User: I'm looking at the patch of a tail fiber assembly protein that a nanobody covers: a stretch of helix, the edge of a strand and the loops around them. These are the two chains to start from.
Target: MQERIFYSAQTNGFYPYSLFDDYNNAGNWPNDAVEISDRWYNYLLDGQSTGKIITSNEYGLPILSDPPMPSKDELIQVAEVEKQRLLTGATIVIAPLQDAVDLGIATEKEISLLQEWKKYRVLINRIDSSTAPDIDWPELP
Starting binder: QVQLVESGGGLVQAGGSLRLSCAASGFTLDDAYVAWYRQAPGKEREWVAAIYTGSGTTKYADSVKGRFTISRDNAKNTVYLQMNSLKPEDTAVYYCYVFDIDEYWGQGTQVTVSA

In silico complex, binder last:
């Protein structure tokens, strides 16, 4: 089955011709729409699946491009997510070690490991995500 | 060795006609976006007309509607621009542009319209 695909640089969107009547009746079929081959459309979709983005060239036709560099806010958000992941992971390791100490059955190794993981968790909690990407992450114990 | 070769330009008086050809070799024009652009000296390249050779769908710039006709002959691997009622402001180098997976430009053909 052959679907005719149109591209609008104005909207950076793809418009299947099977929906033309619906779009046109609503006044939403782009006046700059250009037909592209199914082969090209599939090439663009494949590129998106690998992390590329679709942009218009200077002639109003769709091409693959590299995604833009992350913003400062995005870098801060990524750092905060990582911080919380590390805090959660440390808490999971600490809990049974603390239980062993609390019950008076901890080995010398468990006592030592508990102190190292607690120190690590303190250092992670002190990380200021707003300094991303310039963050010095503590090493795992 | 992919080539686009434009032909059919020349000198013509206002009101006259020319037919430009864009012939491809090394690839097939039967499923591609093909456009004519033109560039007068000291001006930016201007889109004139386009055809999608698969369906035959055409579009035209407002400045040429009713005067120019873009067409295809997929068997000859060629796209044409029939230019009628030519005006001095149509004077330019006309370029064939082909877009599919890659972009291709021809070398251009001069059209000069004298008053």
């Amino acid at each position: 089955m052959q679907e005719r695909i149109f591209y609008s640089a104005q909207t950076n969107g793809f418009y299947p011709y099977s929906l033309f009547d619906d779009y046109n009746n609503a006044g939403n079929w782009p006046n700059d729409a250009v037909e592209i081959s199914d082969r090209w459309y599939n090439y663009l979709l494949d590129g998106q699946s690998t992390g590329k983005i679709i942009t218009s060239n200077e002639y109003g036709l769709p091409i693959l491009s590299d995604p833009p560099m992350p913003s400062k806010d995005e870098l801060i958000q990524v750092a905060e997510v990582e911080k919380q992941r590390l805090l959660t992971g440390a808490t999971i390791v600490i809990a049974p070690l603390q239980d062993a100490v609390d019950l008076g059955i901890a080995t010398e190794k468990e006592i030592s490991l508990l102190q190292e993981w607690k120190k690590y968790r303190v250092l992670i909690n002190r990380i200021d995500s707003s300094t991303a990407p310039d963050i010095d992450w503590p090493e795992l114990p | 060795q992919v080539q686009l070769v434009e032909s059919g330009g020349g000198l013509v008086q206002a009101g006259g006609s020319l037919r430009l050809s864009c012939a491809a070799s090394g690839f097939t024009l039967d499923d591609a976006y093909v456009a004519w652009y033109r560039q007068a000296p000291g001006k930016e390249r201007e889109w004139v007309a386009a055809i999608y050779t698969g369906s035959g769908t055409t579009k035209y710039a407002d400045s040429v509607k009713g005067r120019f006709t873009i067409s295809r002959d997929n068997a000859k691997n060629t796209v044409y621009l029939q230019m009628n009622s030519l005006k001095p402001e149509d004077t330019a180098v006309y370029y064939c542009y082909v877009f599919d997976i890659d972009e291709y430009w021809g070398q251009g053909t001069q059209v000069t319209v004298s008053a």
What does the binder touch there?

Model: Numbering runs sequentially along each chain as shown. The target's helix offers R39, W40 and Y43, its strand offers N57 and L61, and its loops add R4, N31, A33 through S37, and Y59. So the patch mixes greasy and aromatic surface with charged and polar spots.

In the starting model, CDR1 residue Y33 rests on target V34 and L61. In CDR2, Y52 covers target E35, I36 and S37, S55 hydrogen-bonds to target R4 and E35, T57 bonds to target R4, and K59 reaches the backbone of target N31. In CDR3, Y97 bonds to target N57 and stacks against Y59 and L61, F99 lies on target W40, L61, P62 and I63, D100 forms a salt bridge with target R39, and I101 leans on target R39 and W40. Framework residues Y37 and W105 both press on target Y59.

The structures and the verdicts on binding below all come from computation; nobody has measured them at the bench.

User: Step 1 changes CDR2 and CDR3 together. I need a binder at least as good as the incumbent, which for now is the starting design. Does the Y52F/F99N variant clear that bar?

Model: No, it is predicted to fall short, so the incumbent stands. Y52 covers target E35, I36 and S37, and F99 covers target W40, L61, P62 and I63. With both edits, the model can't place the binder reliably, so no new contacts can be read. A likely factor is that N99 puts a small polar side chain on a greasy surface, but the pair can't be separated.

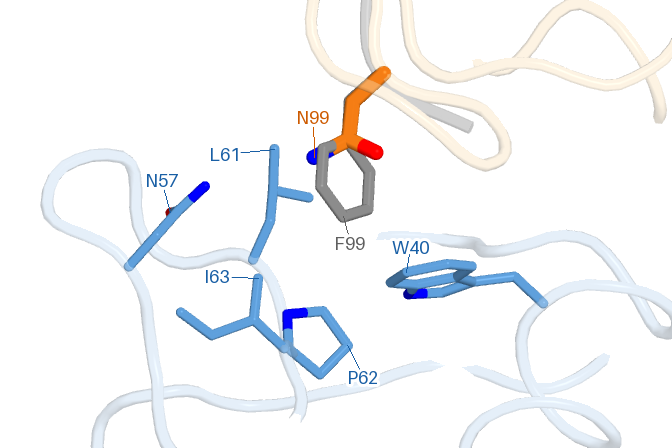
Close-up of F99N laid onto the earlier design's pose, with the old side chain gray, the new one orange and target residues W40, N57, L61, P62 and I63 blue. These views use one predicted model apiece and draw its polar contacts as dashes; the description keeps to bonds found in a majority of the models.

User: Step 2 is S55N in CDR2 with E103D in CDR3. Tell me whether the S55N/E103D variant gains or loses affinity for the target.

Model: It loses affinity, by prediction, and neither edit is kept. S55 hydrogen-bonds to target R4 and E35, while E103 only grazes target N57 and Y59. The variant has no dependable pose. Asparagine is still polar but larger than serine, so it may not fit the same small space; the share due to E103D is unknown.

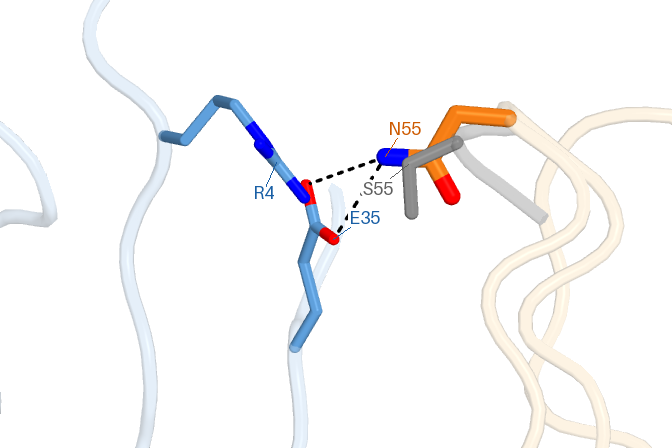
Close-up of S55N near target residues R4 and E35.

User: Step 3 is a single edit in CDR1. Would Y33D leave the binder binding the target any differently from the incumbent?

Model: Yes, more weakly, according to the model, and Y33 stays. That tyrosine rests on target V34 and L61, both greasy. With D33 the predicted placement is no longer trustworthy. The probable reason is that a short, charged side chain is a poor partner for two hydrophobic residues.

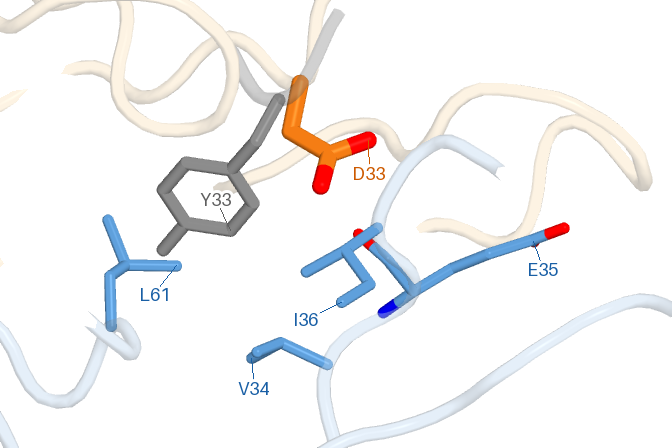
Close-up of Y33D laid onto the earlier design's pose, with target residues V34, E35, I36 and L61.

User: Step 4 moves to the CDR3 acid. Would the D100H variant bind the target weaker than the incumbent, or stronger?

Model: Weaker, most likely, on the computed ranking, so D100 remains. It forms a salt bridge with target R39, and the model finds no settled position for the binder once H100 replaces it. Histidine carries no negative charge to pair with the arginine, which probably accounts for the loss.

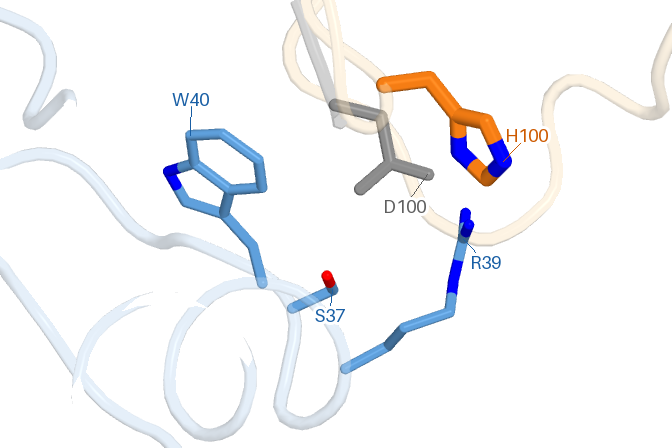
Close-up of D100H laid onto the earlier design's pose, with target residues S37, R39 and W40.

User: Step 5 pairs CDR1 and CDR3. I still need something at least as good as the incumbent. Does the L29F/F99H variant clear that bar?

Model: Yes, and it surpasses it by a wide margin in the predictions. Both edits are carried forward, making this the new incumbent. Position 29 has no steady target contact as leucine or as phenylalanine. H99 still packs on target W40 and L61 but gives up P62 and I63. Fewer contacts there don't explain a large gain. Perhaps the smaller ring sits more easily at this spot, though L29F could also contribute.

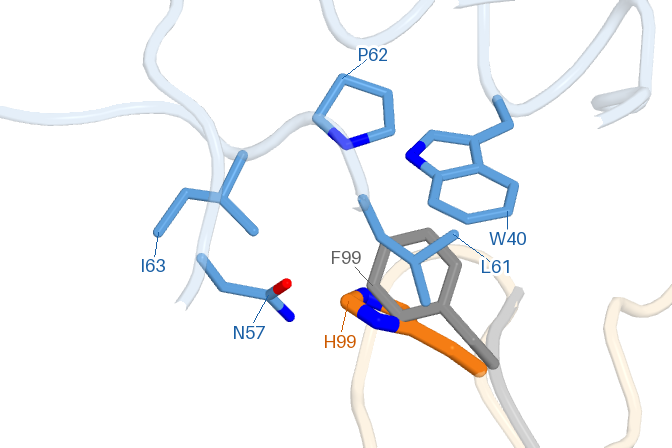
Close-up of F99H with target residues W40, N57, L61, P62 and I63.

User: Step 6 tries a bigger aromatic at the same CDR3 position. Tell me whether the H99W variant gains or loses affinity for the target.

Model: It loses affinity, and the predicted drop is large; H99 stays. The histidine lies on target W40 and L61, whereas the tryptophan version yields no pose worth trusting. This is a lone edit, so the loss belongs to position 99. Tryptophan is much bulkier than histidine, and size is the likeliest problem.

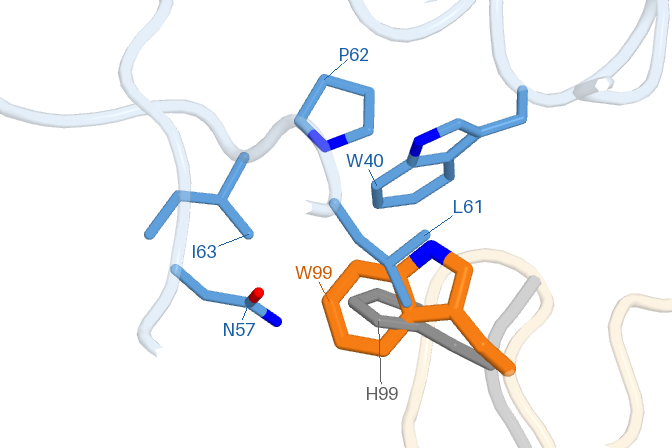
Close-up of H99W with target residues W40, N57, L61, P62 and I63.

User: Step 7 changes two CDR3 neighbors. Would H99Y/D100V leave the binder binding the target any differently from the incumbent?

Model: Yes, far more weakly, as modelled, and both edits are dropped. In the incumbent, H99 packs on target W40 and L61, while D100 hydrogen-bonds to target S37 and pairs with R39. The variant's placement is uncertain throughout. Valine can't supply the charge that R39 meets in D100, which may be much of the trouble, but the role of H99Y can't be split off.

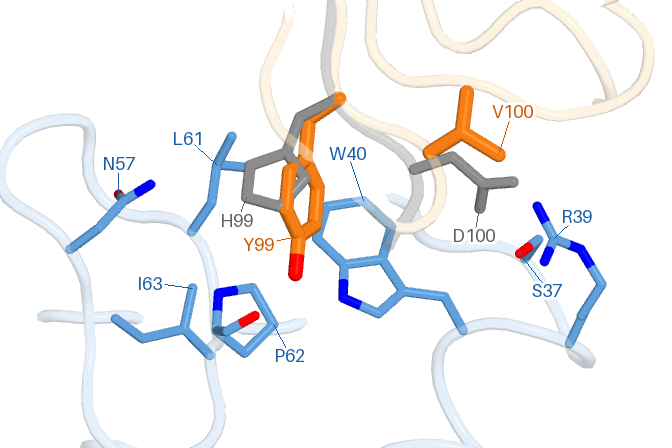
Close-up of H99Y and D100V laid onto the earlier design's pose, with target residues S37, R39, W40, N57, L61, P62 and I63.

User: Step 8 returns to CDR1, at a residue with no steady target contact. Would the A32Y variant bind the target weaker than the incumbent, or stronger?

Model: Stronger, most likely, by a clear predicted step, and A32Y joins L29F and F99H in the incumbent. Y32 itself comes only marginally close to target R39. Next to it, the backbone of binder D31 gains a hydrogen bond to R39, while binder I101 stops packing on that arginine. The new bond may help, but one contact gained against one lost is thin evidence for a cause.

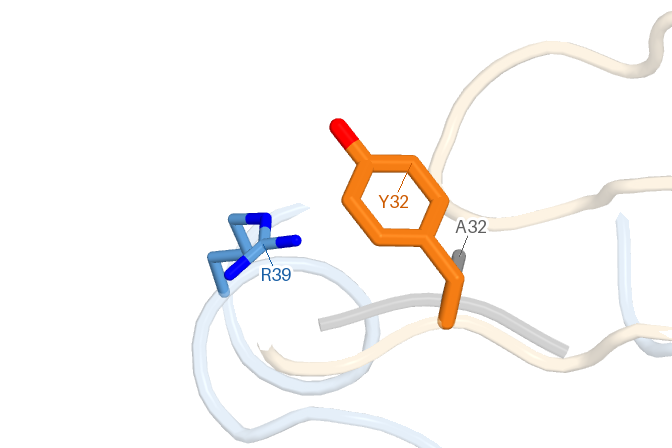
Close-up of A32Y near target residue R39.

User: Step 9 puts a greasy side chain in CDR2. Does the S55I variant clear the bar of being at least as good as the incumbent?

Model: No, it is expected to fall far short, so S55 stays. In this incumbent the serine hydrogen-bonds to target E35. With I55 the binder has no firm predicted position. Isoleucine has no polar group in its side chain to offer the glutamate, which is a plausible reason for the loss.

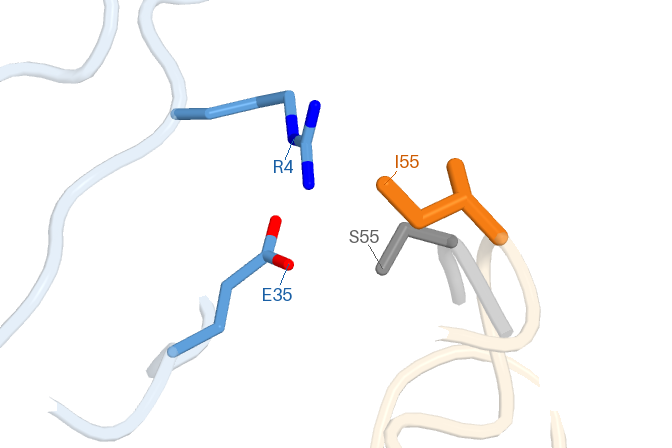
Close-up of S55I laid onto the earlier design's pose, with target residues R4 and E35.

User: Step 10 combines CDR1 and CDR3 edits. Tell me whether the Y33L/E103D variant gains or loses affinity for the target.

Model: It loses affinity, heavily by prediction, and the incumbent is unchanged. Y33 packs on target V34 and L61; E103 makes only slight contact with target N57 and Y59. The edited binder can't be placed with confidence. Leucine is hydrophobic but lacks tyrosine's broad ring, so greasiness alone may not be enough at position 33. E103D clouds that reading.

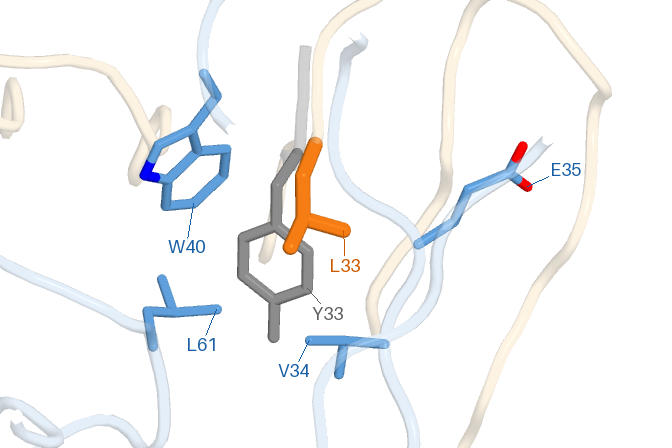
Close-up of Y33L laid onto the earlier design's pose, with target residues V34, E35, W40 and L61.

User: Step 11 puts the starting residue back at position 99, leaving L29F and A32Y in place. Would H99F leave the binder binding the target any differently from the incumbent?

Model: Yes, more weakly, the model says, so H99 is retained. Here the pose is readable: F99 packs on target W40 and L61 and adds I63, and binder S55 picks up a hydrogen bond to target R4. On contacts alone this should look better, so they don't explain the result. The larger ring may carry a cost that a contact list doesn't show.

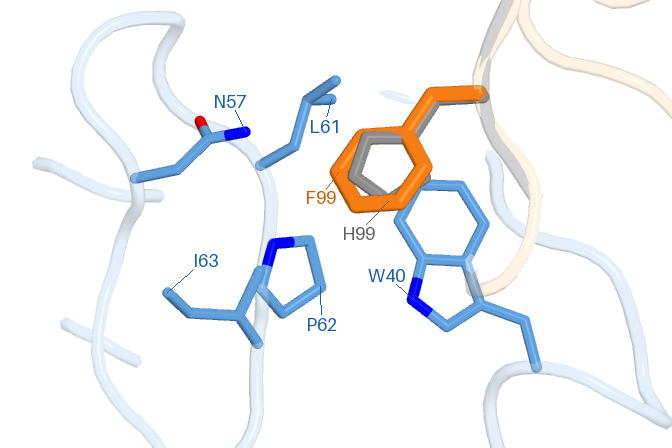
Close-up of H99F with target residues W40, N57, L61, P62 and I63.

User: Step 12 edits CDR2 and CDR3 together. Would the S55T/H99Y variant bind the target weaker than the incumbent, or stronger?

Model: Weaker, most likely, and by a large computed margin; neither edit is kept. S55 bonds to target E35, and H99 lies on target W40 and L61. The variant has no reliable pose. Threonine keeps a hydroxyl, so lost polarity is not the obvious culprit. Both new side chains are bulkier than the old ones, which may matter, but their effects are tangled.

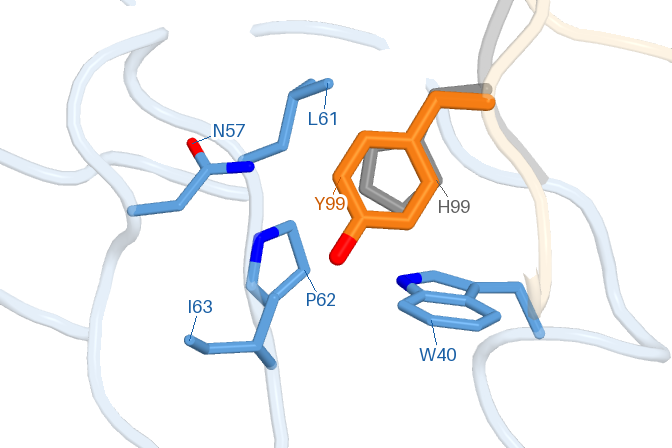
Close-up of H99Y with target residues W40, N57, L61, P62 and I63.

User: Step 13 places a positive charge in CDR2, near the target's E35. Does the Y52K variant at least equal the incumbent?

Model: No, it falls far short in the predictions, and Y52 stays. The tyrosine covers target E35, I36 and S37, and swapping in K52 leaves the model without a convincing placement. Lysine could in principle attract E35, but it has no aromatic ring to cover the neighboring residues, and that is the likelier reason for the loss.

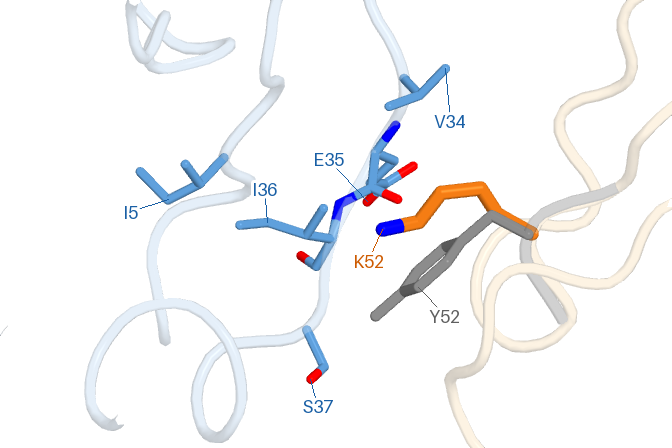
Close-up of Y52K laid onto the earlier design's pose, with target residues I5, V34, E35, I36 and S37.

User: Step 14 tests a greasy residue at the CDR3 acid. Tell me whether the D100L variant gains or loses affinity for the target.

Model: It loses affinity, with a large predicted drop, and D100 is kept. In the incumbent D100 does a great deal: it hydrogen-bonds to target S37, forms a salt bridge with R39, packs on R39 and W40, and its backbone bonds to W40. None of this can be confirmed with L100, whose pose is unreliable. Leucine has no charge for R39, the simplest explanation.

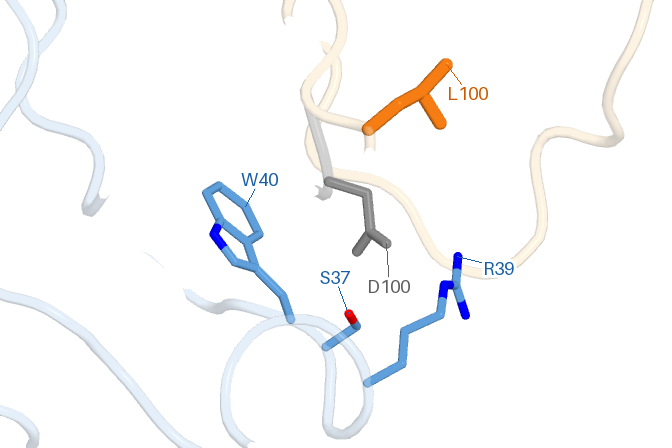
Close-up of D100L laid onto the earlier design's pose, with target residues S37, R39 and W40.

User: Step 15 shortens a CDR3 tyrosine. Would Y97V leave the binder binding the target any differently from the incumbent?

Model: Yes, much more weakly, as computed, so Y97 remains. The tyrosine hydrogen-bonds to target N57 and packs on Y59 and L61; V97 holds no steady target contact. Other binder contacts go too: Y33 on target V34, K59 to the backbone of N31, and D100 to S37. Binder W47 newly packs on target Y59. Valine has neither ring nor hydroxyl, so it probably can't anchor this area.

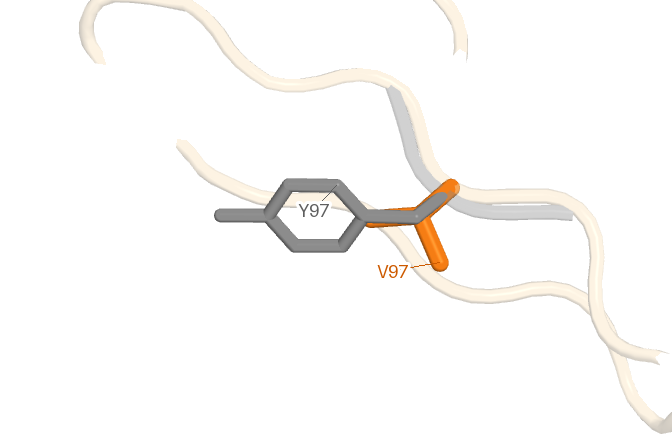
Close-up of Y97V, with the old binder laid onto the new pose and no target residue close enough to be drawn.

User: Step 16 edits CDR1 and that same CDR3 position. Would the D30I/Y97W variant bind the target weaker than the incumbent, or stronger?

Model: Weaker, most likely, and the predicted loss is large; both edits are discarded. D30 forms a salt bridge with target R39, and Y97 bonds to target N57 while packing on Y59 and L61. The variant's pose is not dependable. I30 gives up a negative charge facing R39, which may hurt, but Y97W could be equally to blame.

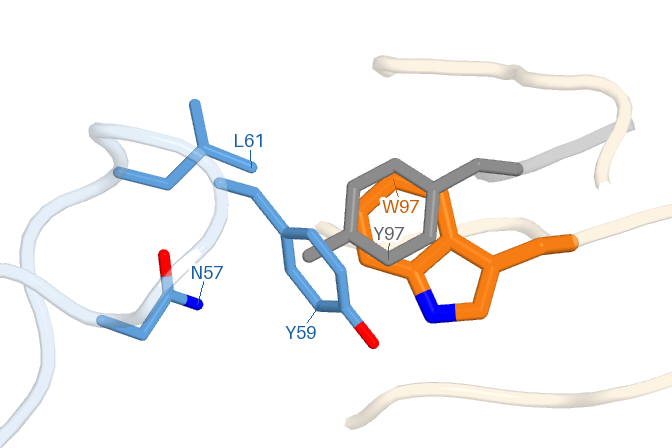
Close-up of Y97W with target residues N57, Y59 and L61.

User: Step 17 restores the starting leucine at position 29 and changes position 99 again. Is the F29L/H99I variant at least as good as the incumbent?

Model: Yes, and it is predicted to surpass it clearly. Both edits go into the incumbent, which now differs from the start by A32Y and F99I. Position 29 still has no steady target contact. I99 packs on target W40 and L61, just as H99 does. Binder S55 gains a bond to target R4, and Y97 stops packing on L61. A compact greasy side chain plausibly suits W40 and L61, but F29L may share the credit.

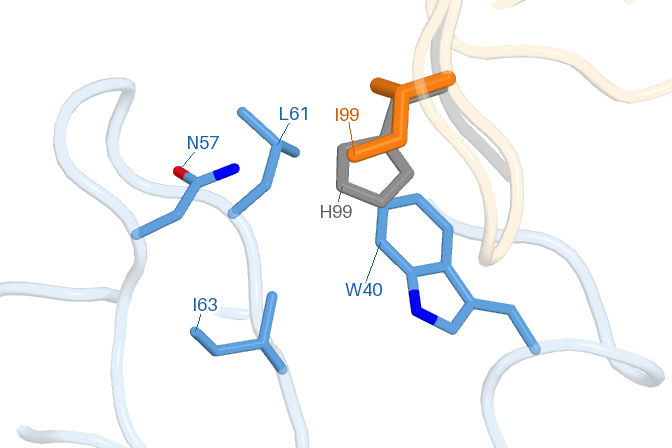
Close-up of H99I with target residues W40, N57, L61 and I63.

User: Step 18 alters two tyrosines, one in CDR2 and one in CDR3. Tell me whether the Y52H/Y97I variant gains or loses affinity for the target.

Model: It loses affinity, by a wide predicted margin, and both tyrosines stay. Y52 covers target E35, I36 and S37; Y97 bonds to target N57 and packs on Y59. With both replaced, the model settles on no credible pose. I97 can't form the side-chain hydrogen bond to N57, a likely part of the loss, though Y52H may add to it.

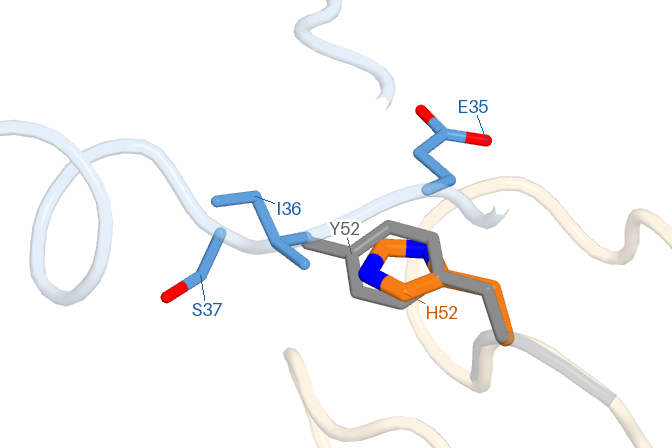
Close-up of Y52H laid onto the earlier design's pose, with target residues E35, I36 and S37.

User: Which design is best overall, and what does this target want from a binder?

Model: The best is the incumbent from step 17, the starting design with A32Y and F99I. It is predicted to bind far better than the start, and the model is moderately confident in its interface.
Final binder: QVQLVESGGGLVQAGGSLRLSCAASGFTLDDYYVAWYRQAPGKEREWVAAIYTGSGTTKYADSVKGRFTISRDNAKNTVYLQMNSLKPEDTAVYYCYVIDIDEYWGQGTQVTVSA

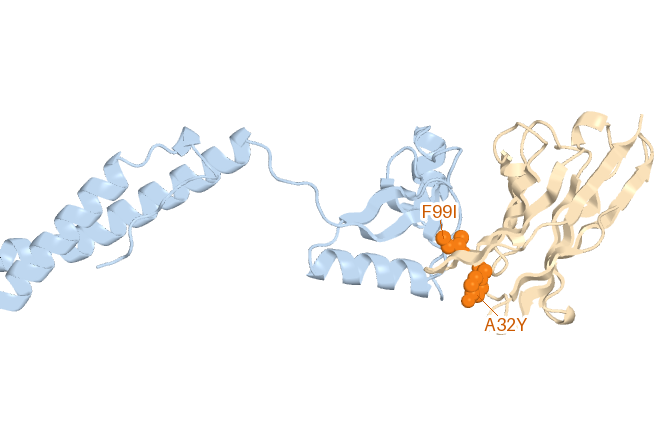
The whole final complex, with the target pale blue, the binder pale orange and the side chains that differ from the start shown as orange spheres.

The predictions favor keeping D100 as an acid facing target R39: histidine and leucine each lose on their own, and valine loses in a pair. They also favor tyrosine at 97, where an aromatic ring meets target Y59 and a hydrogen bond reaches N57. Valine alone fails there; tryptophan and isoleucine fail only in pairs.

Tyrosine is likewise favored at 33, against target V34 and L61, and at 52, over E35, I36 and S37. Aspartate at 33 and lysine at 52 lose alone, while the other replacements were paired. At 55, keep the small, polar serine near target R4 and E35: isoleucine loses alone, and asparagine and threonine lose in company.

Position 99 wants a side chain of modest size on target W40 and L61. Histidine beats phenylalanine and tryptophan in single swaps, and isoleucine does better still, though it arrives with F29L. Avoid large aromatics there, and probably small polar residues such as asparagine. Tyrosine at 32 helps for reasons the contacts only partly show, and the separate effects of positions 29, 30 and 103 remain open.